# A nanobody on the surface of ribonuclease P protein

The surface this nanobody covers on the Varibaculum ribonuclease P protein component has three main features: a helix rich in charged and polar side chains, a hydrophobic patch of leucines and isoleucine, and an exposed loop whose backbone is available for hydrogen bonds.

Target sequence: MLPQANRLKKSADFSQVFRRGNSAGNQLMVVHHLPDQLGTAEPLVGFVVPKRNLPRAVDRNRIKRQLRALSAGRIQKFGSGSITVVRALGKAKNASYPQLGAALDQALARAQAKGKK

Starting nanobody: EVQLVESGGGLVQPGRSLTLSCAASGFTFSDYLTGWYRQAPGKQRELVAAIFIRYTHYADSVKGRFTISRDNAKNSIYLQMNSLRPEDTALYYCARIYRISSDLGYNYWGQGTQVTVSS

Computed backbone of the complex, before any changes:
């Protein structure tokens, strides 16, 4: 479970992360990442599980819960003051929990590597 | 094309309040991390407050006394400075901030507005 202190709470705020964030993806998800926006504050992470990618509600709910849990266990990797949105793709419904974790690690690292110095 | 214009500085007595304003052109404040830095004579420029979306950040020395806000309709940010102290004396700069911990050379700056707190 991702603590409230680490949740990007308002979906209206996701658009700024989409516009300004560095993005990287794989077959399972796309990560949009803004480093170092909030100083020493806790990292914020939001999740988008679009109906167009995952038509069934049971799949959307399960994947969102899994991504929240995986992000909680990895919160240090996001970086202090960062704001991140993770967007699930259709193939995520067929991925195991470890596969989702590896995909998250890969996409986050690649998005971070794109960041300006 | 990016321009930031500060106003509202002045001479005030300790314990009083002052509000700084910064109007921007060439970009939309609500899309960027923005805020206030200050520089006292002989010291390095330091972050005072920053705002992105609905999230704010403050230097420890000003927490509880200073408040940053944004007015999207006026494309402006503000710094409300309460309970001013002599050590708040500085040239205050509005900035579009690249990253809080990054080299300040990546920021866009205004020309600054002087705040002087003395008896």
């Amino acid at each position: 479970m991702l603590p409230q202190a680490n949740r990007l709470k308002k979906s209206a705020d996701f658009s700024q992360v989409f516009r300004r964030g560095n993005s990287a993806g794989n077959q399972l998800m796309v990560v949009h990442h803004l480093p170092d926006q909030l100083g020493t504050a806790e990292p914020l992470v939001g999740f988008v599980v679009p109906k167009r990618n995952l038509p069934r509600a049971v799949d959307r709910n399960r994947i969102k819960r899994q991504l929240r849990a995986l992000s909680a266990g990895r919160i240090q990797k996001f970086g202090s003051g960062s704001i991140t949105v993770v967007r699930a793709l259709g193939k995520a419904k067929n991925a195991s929990y470890p596969q989702l974790g590896a995909a998250l690690d890969q996409a986050l690292a690649r998005a971070q590597a794109k960041g300006k110095k | 094309e990016v321009q930031l214009v500060e106003s509202g500085g002045g001479l005030v007595q300790p314990g009083r309040s002052l509000t700084l304003s910064c109007a921007a052109s060439g970009f939309t404040f609500s899309d960027y991390l923005t805020g206030w830095y200050r520089q006292a004579p002989g010291k390095q420029r330091e972050l005072v407050a920053a705002i992105f979306i609905r999230y704010t950040h403050y230097a420890d020395s000003v927490k509880g006394r200073f408040t940053i806000s944004r007015d999207n309709a006026k494309n402006s940010i503000y710094l409300q400075m309460n309970s001013l102290r002599p050590e708040d004396t500085a040239l205050y700069y509005c900035a579009r901030i690249y990253r809080i911990s990054s080299d300040l050379g990546y920021n866009y700056w205004g020309q600054g507005t002087q705040v002087t707190v003395s008896s």

Numbering runs sequentially along each chain rather than by an antibody scheme. Every structure and effect on binding here comes from computation, not experiment.

At the start, the binder's CDR1 meets target R19 and R20 on the helix. CDR2 spans target D13, Q16 and the patch of L8, L34, L38, L44 and I83, while CDR3 follows the target loop from P35 to G39. Each variant applies one or more swaps to the current lead, the best design so far.

## The CDR2 and CDR3 contacts

Is G105->S predicted to give a stronger binder, a weaker binder or no change? Prediction: no real change. Neither glycine nor serine makes a lasting contact with the target, so the added hydroxyl seems to have nothing to offer. The starting design remains the current lead.

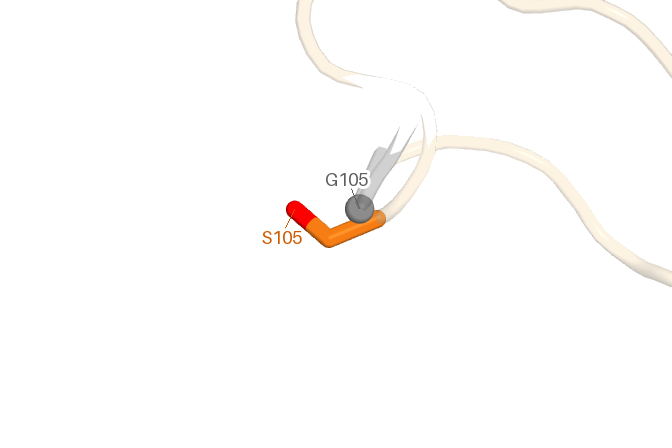
G105->S, with old in gray and new in orange; target residues are blue in close-ups, though none is near enough to appear here. Each close-up shows one of several predicted models, with close polar atoms joined by dashes; the text goes by what most predictions agree on, which may be fewer bonds.

Does the Y55->R variant bind more tightly than the current lead? Prediction: no, binding is far weaker. Binder Y55 rests against target L8, L38 and L44, whereas the arginine variant cannot be placed reliably. A charged group is probably a poor substitute for an aromatic ring among leucines.

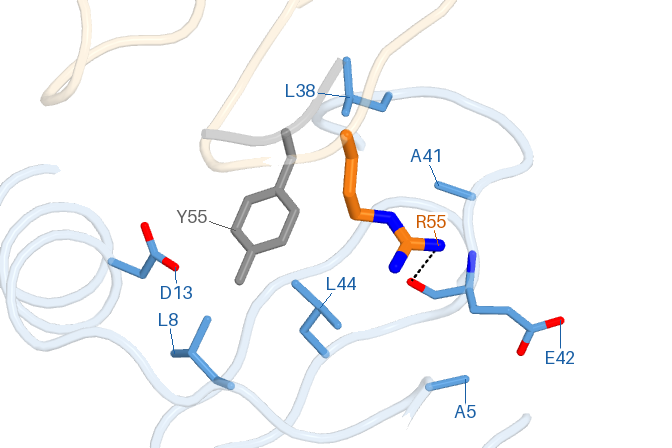
Y55->R, with target residues including L8, D13, L38 and L44.

Does Y98->D loosen the binder's hold? Prediction: yes, greatly. Binder Y98 hydrogen-bonds to target Q37 through its backbone, and with aspartate no dependable complex emerges. Aspartate has the same backbone atoms, so that contact alone doesn't explain the loss.

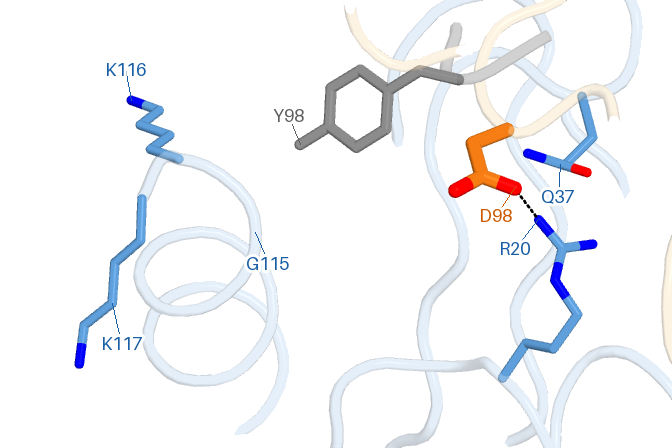
Y98->D, with target R20, Q37 and G115 to K117.

After S101->N, does the binder attach better? Prediction: no, about as before. Binder S101 hydrogen-bonds to target D36 through both backbone and side chain, while asparagine only grazes D36 and G39. Serine's bonds therefore look dispensable in this setting. The swap is not kept.

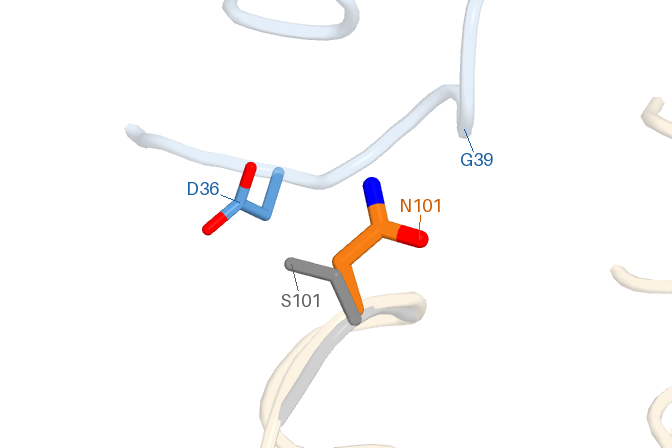
S101->N beside target D36 and G39.

Where does L33->P + Y98->K + S101->Y belong: stronger, weaker or unchanged? Prediction: a much weaker binder. Binder L33 and Y98 contact target Q37, and S101 bonds to target D36, but the variant finds no convincing position. Proline may distort CDR1, though no single swap can be blamed.

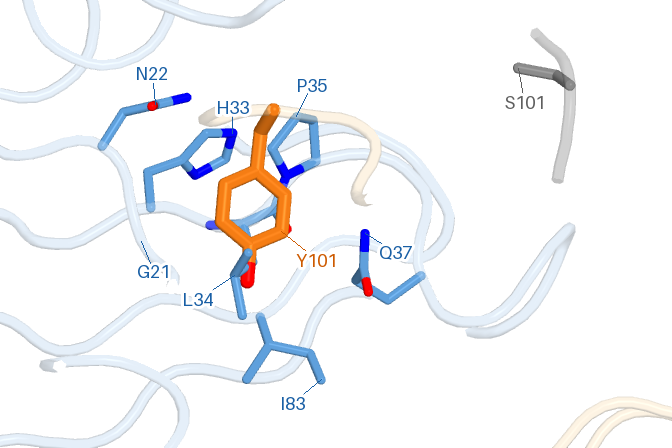
S101->Y in the variant laid onto the earlier design's pose, with target residues including L34, P35 and Q37.

Does S30->D + Y98->D + S101->G tighten binding? Prediction: no, it weakens sharply. Binder S30 only brushes target Q16, while Y98 and S101 bond to the target loop; the variant's placement is uncertain. Y98->D does badly alone and could account for the drop.

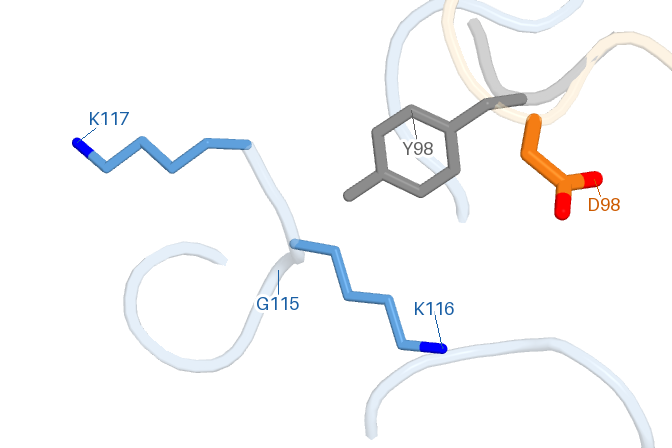
Y98->D in the variant laid onto the earlier design's pose, with target G115, K116 and K117.

## Around the target's D36 and Q37

Does L33->A reduce the binder's grip? Prediction: no, the grip becomes firmer. Binder L33 leans on target Q37, whereas alanine only skims R20 and Q37. Elsewhere, binder H57 gains contact with target G39, so the smaller side chain may let the binder settle differently. This variant becomes the current lead.

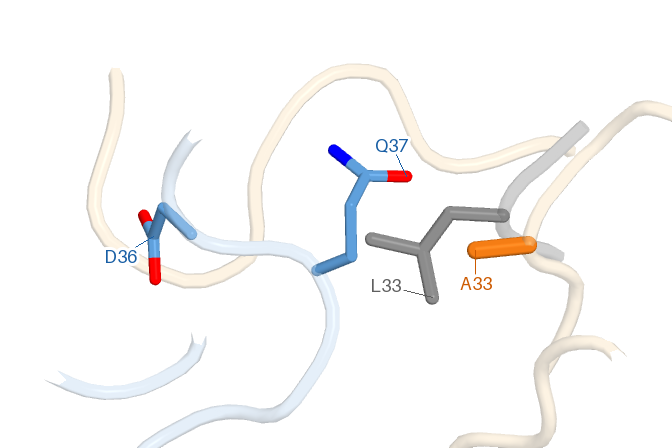
L33->A near target D36 and Q37.

With S101->R, is attachment any better? Prediction: no, it is much worse. Serine's hydrogen bonds to target D36 give way to a complex with no clear arrangement. Arginine might seem a natural partner for aspartate, and the contacts don't explain why it fails here.

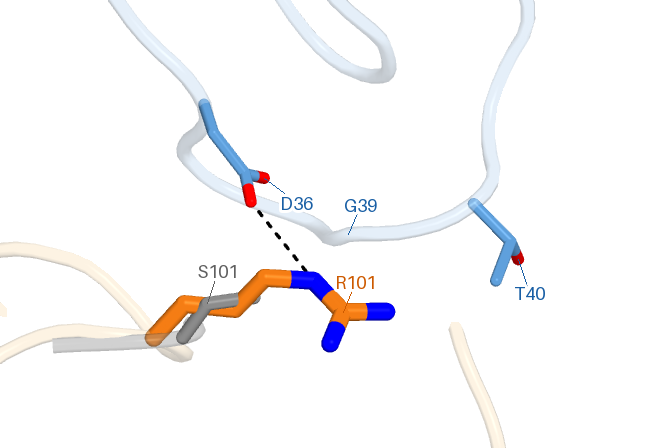
S101->R, with target D36, G39 and T40.

Stronger, weaker or no change: which describes R99->G? Prediction: far weaker. Binder R99 lies against target P35 and D36 and hydrogen-bonds to the backbone of G115. The glycine variant has no trustworthy placement, plausibly because it removes that side chain and makes CDR3 more flexible.

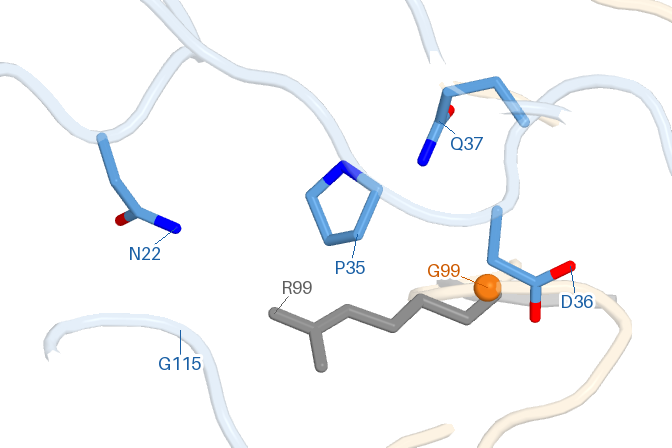
R99->G, with target residues including P35, D36 and G115.

Does A33->L + H57->N + S101->R bind more tightly than the current lead? Prediction: yes, it binds more tightly. Binder L33 again rests on target Q37. Binder H57 sits against target L38, G39 and T40, but asparagine only brushes L38 and G39, and binder I100 loses its contact with L38.

Meanwhile, binder R101 keeps the backbone bond to target D36, adds packing and a salt bridge there, and hydrogen-bonds to target G39 and S80. Since S101->R alone does badly, arginine apparently depends on one or both accompanying swaps. All three carry forward in the current lead.

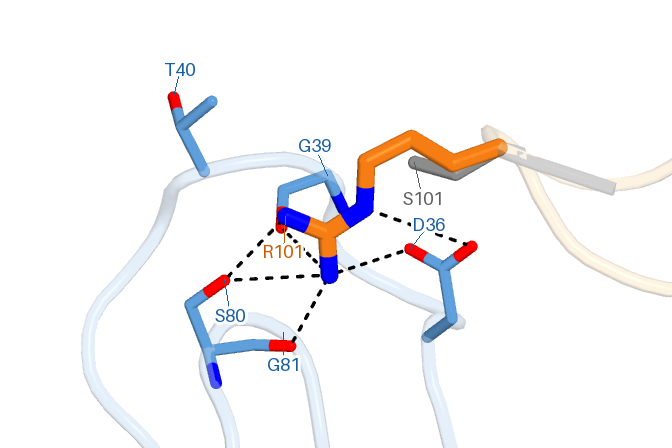
S101->R within the combined variant, with target D36, G39, T40, S80 and G81.

Does R101->Y weaken the hold on the target? Prediction: yes, by a lot. Binder R101 pairs with target D36 and reaches G39 and S80, while the tyrosine variant lacks a well-defined complex. A rigid, neutral ring cannot form the salt bridge and may fit this space poorly.

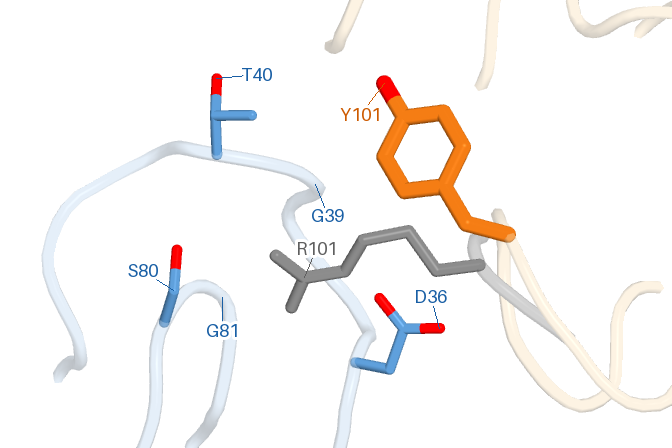
R101->Y, with target residues including D36, G39 and S80.

## The hydrophobic patch and its rim

Does the binder attach better after Y55->N? Prediction: no, far less well. In the current lead, Y55 lies on target L38 and L44; with asparagine, the binder's position is unresolved. Together with the arginine result, this suggests the leucines favor a broad, largely nonpolar surface.

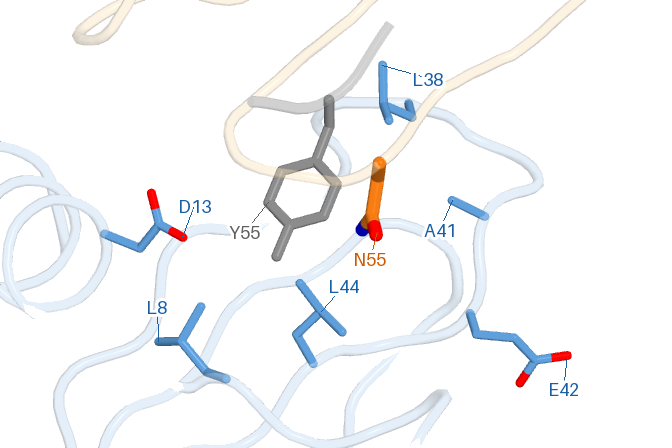
Y55->N, with target residues including L8, L38 and L44.

Which bin fits F52->M + I53->Y + R54->D: stronger, weaker or unchanged? Prediction: much weaker. Binder F52 contacts target Q16, L34, Q37 and I83, and binder I53 meets D13 and Q16. Binder R54 lies along target K10 and forms a salt bridge with D13. The variant yields no reliable arrangement. Placing aspartate near D13 could cause repulsion, but the three effects cannot be separated.

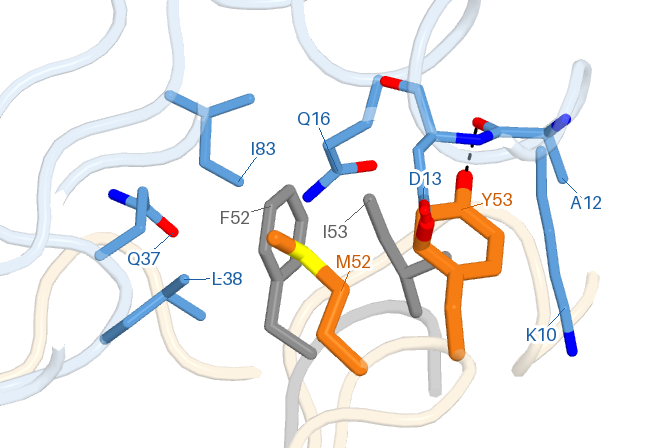
F52->M + I53->Y, with target residues including D13, Q16, Q37 and I83.

## The target's loop and helix

Is binding tighter with I100->Y than in the current lead? Prediction: yes, it is tighter. Both residues use their backbone to hydrogen-bond with target D36. Isoleucine packs only against target G39, whereas tyrosine stretches along D36, Q37, L38 and G39, and binder R54 also gains packing on target D13. The flat ring probably covers the loop more fully. This variant becomes the current lead.

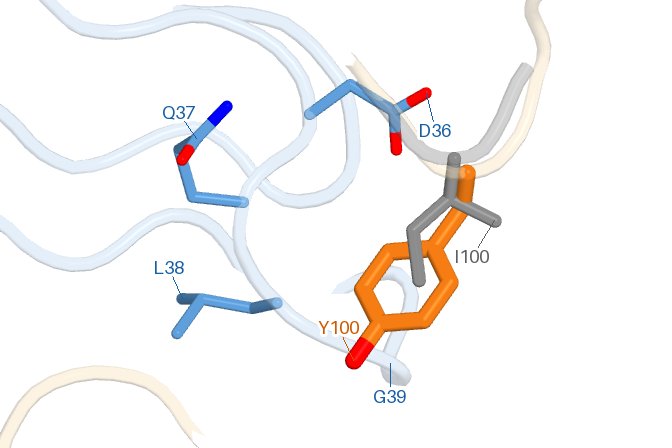
I100->Y alongside target D36, Q37, L38 and G39.

Does Y55->H + N57->F + Y100->I reduce the binder's hold? Prediction: yes, severely. Binder Y55 covers target L8, L38 and L44, binder N57 just reaches G39, and binder Y100 lines the loop. Where the variant sits is unclear. Giving up both tyrosines is a plausible cause, though phenylalanine's part is unknown.

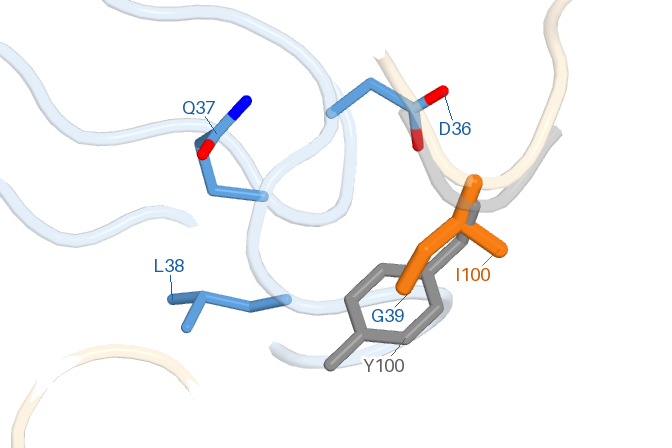
Y100->I, with target D36, Q37, L38 and G39.

After I53->H, does the binder attach better than before? Prediction: no, much less well. Binder I53 rests on target D13 and Q16, while histidine meets A12 and Q16. Binder D31 also loses packing on target R19, as does binder R54 on D13. The polar ring may shift the fit along the helix. The swap is dropped.

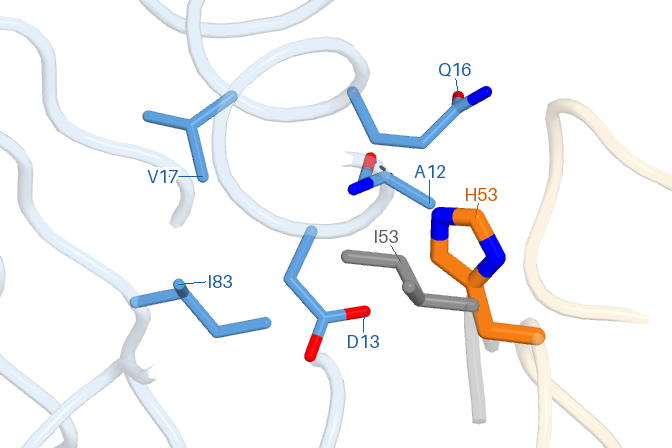
I53->H, with target A12, D13, Q16, V17 and I83.

## The whole interface

The best design is the lead produced by I100->Y, and it is predicted to bind far better than the start, with a confidently modelled interface. Position 33 has returned to leucine, leaving H57->N + I100->Y + S101->R as the net change.

Final nanobody: EVQLVESGGGLVQPGRSLTLSCAASGFTFSDYLTGWYRQAPGKQRELVAAIFIRYTNYADSVKGRFTISRDNAKNSIYLQMNSLRPEDTALYYCARIYRYRSDLGYNYWGQGTQVTVSS

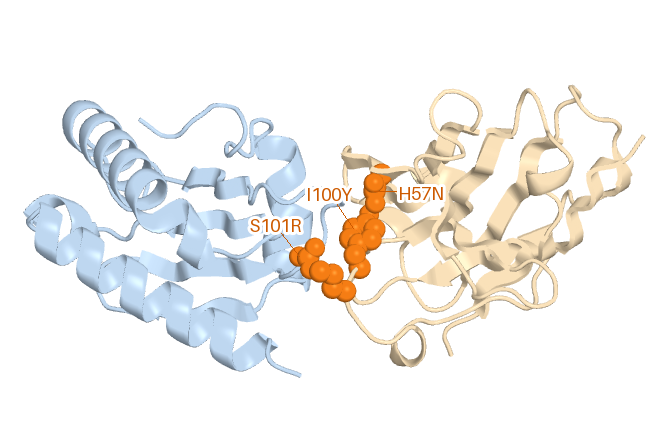
The whole final complex, with the target pale blue, the binder pale orange and side chains that differ from the start as orange spheres.

Along the target's P35 to G39 loop, the predictions favor a CDR3 that bonds through its backbone at positions 98, 100 and 101, with arginine at 99 and tyrosine at 100. Arginine at 101 pairs with target D36, but is favored only in the designs that also carry binder L33 and N57.

On the hydrophobic patch, they favor tyrosine at binder position 55, with the branched, nonpolar I53 against the neighboring helix. Binder F52 adds aromatic packing, Y32 rests on target R20, and binder R54 and D31 form salt bridges with target D13 and R19 respectively, although none of these is tested alone.

The predictions argue against arginine or asparagine at binder position 55, histidine at 53, aspartate at 98, glycine at 99 and tyrosine at 101. Overall, they favor aromatic cover over the target's leucines and loop, flanked by complementary charges.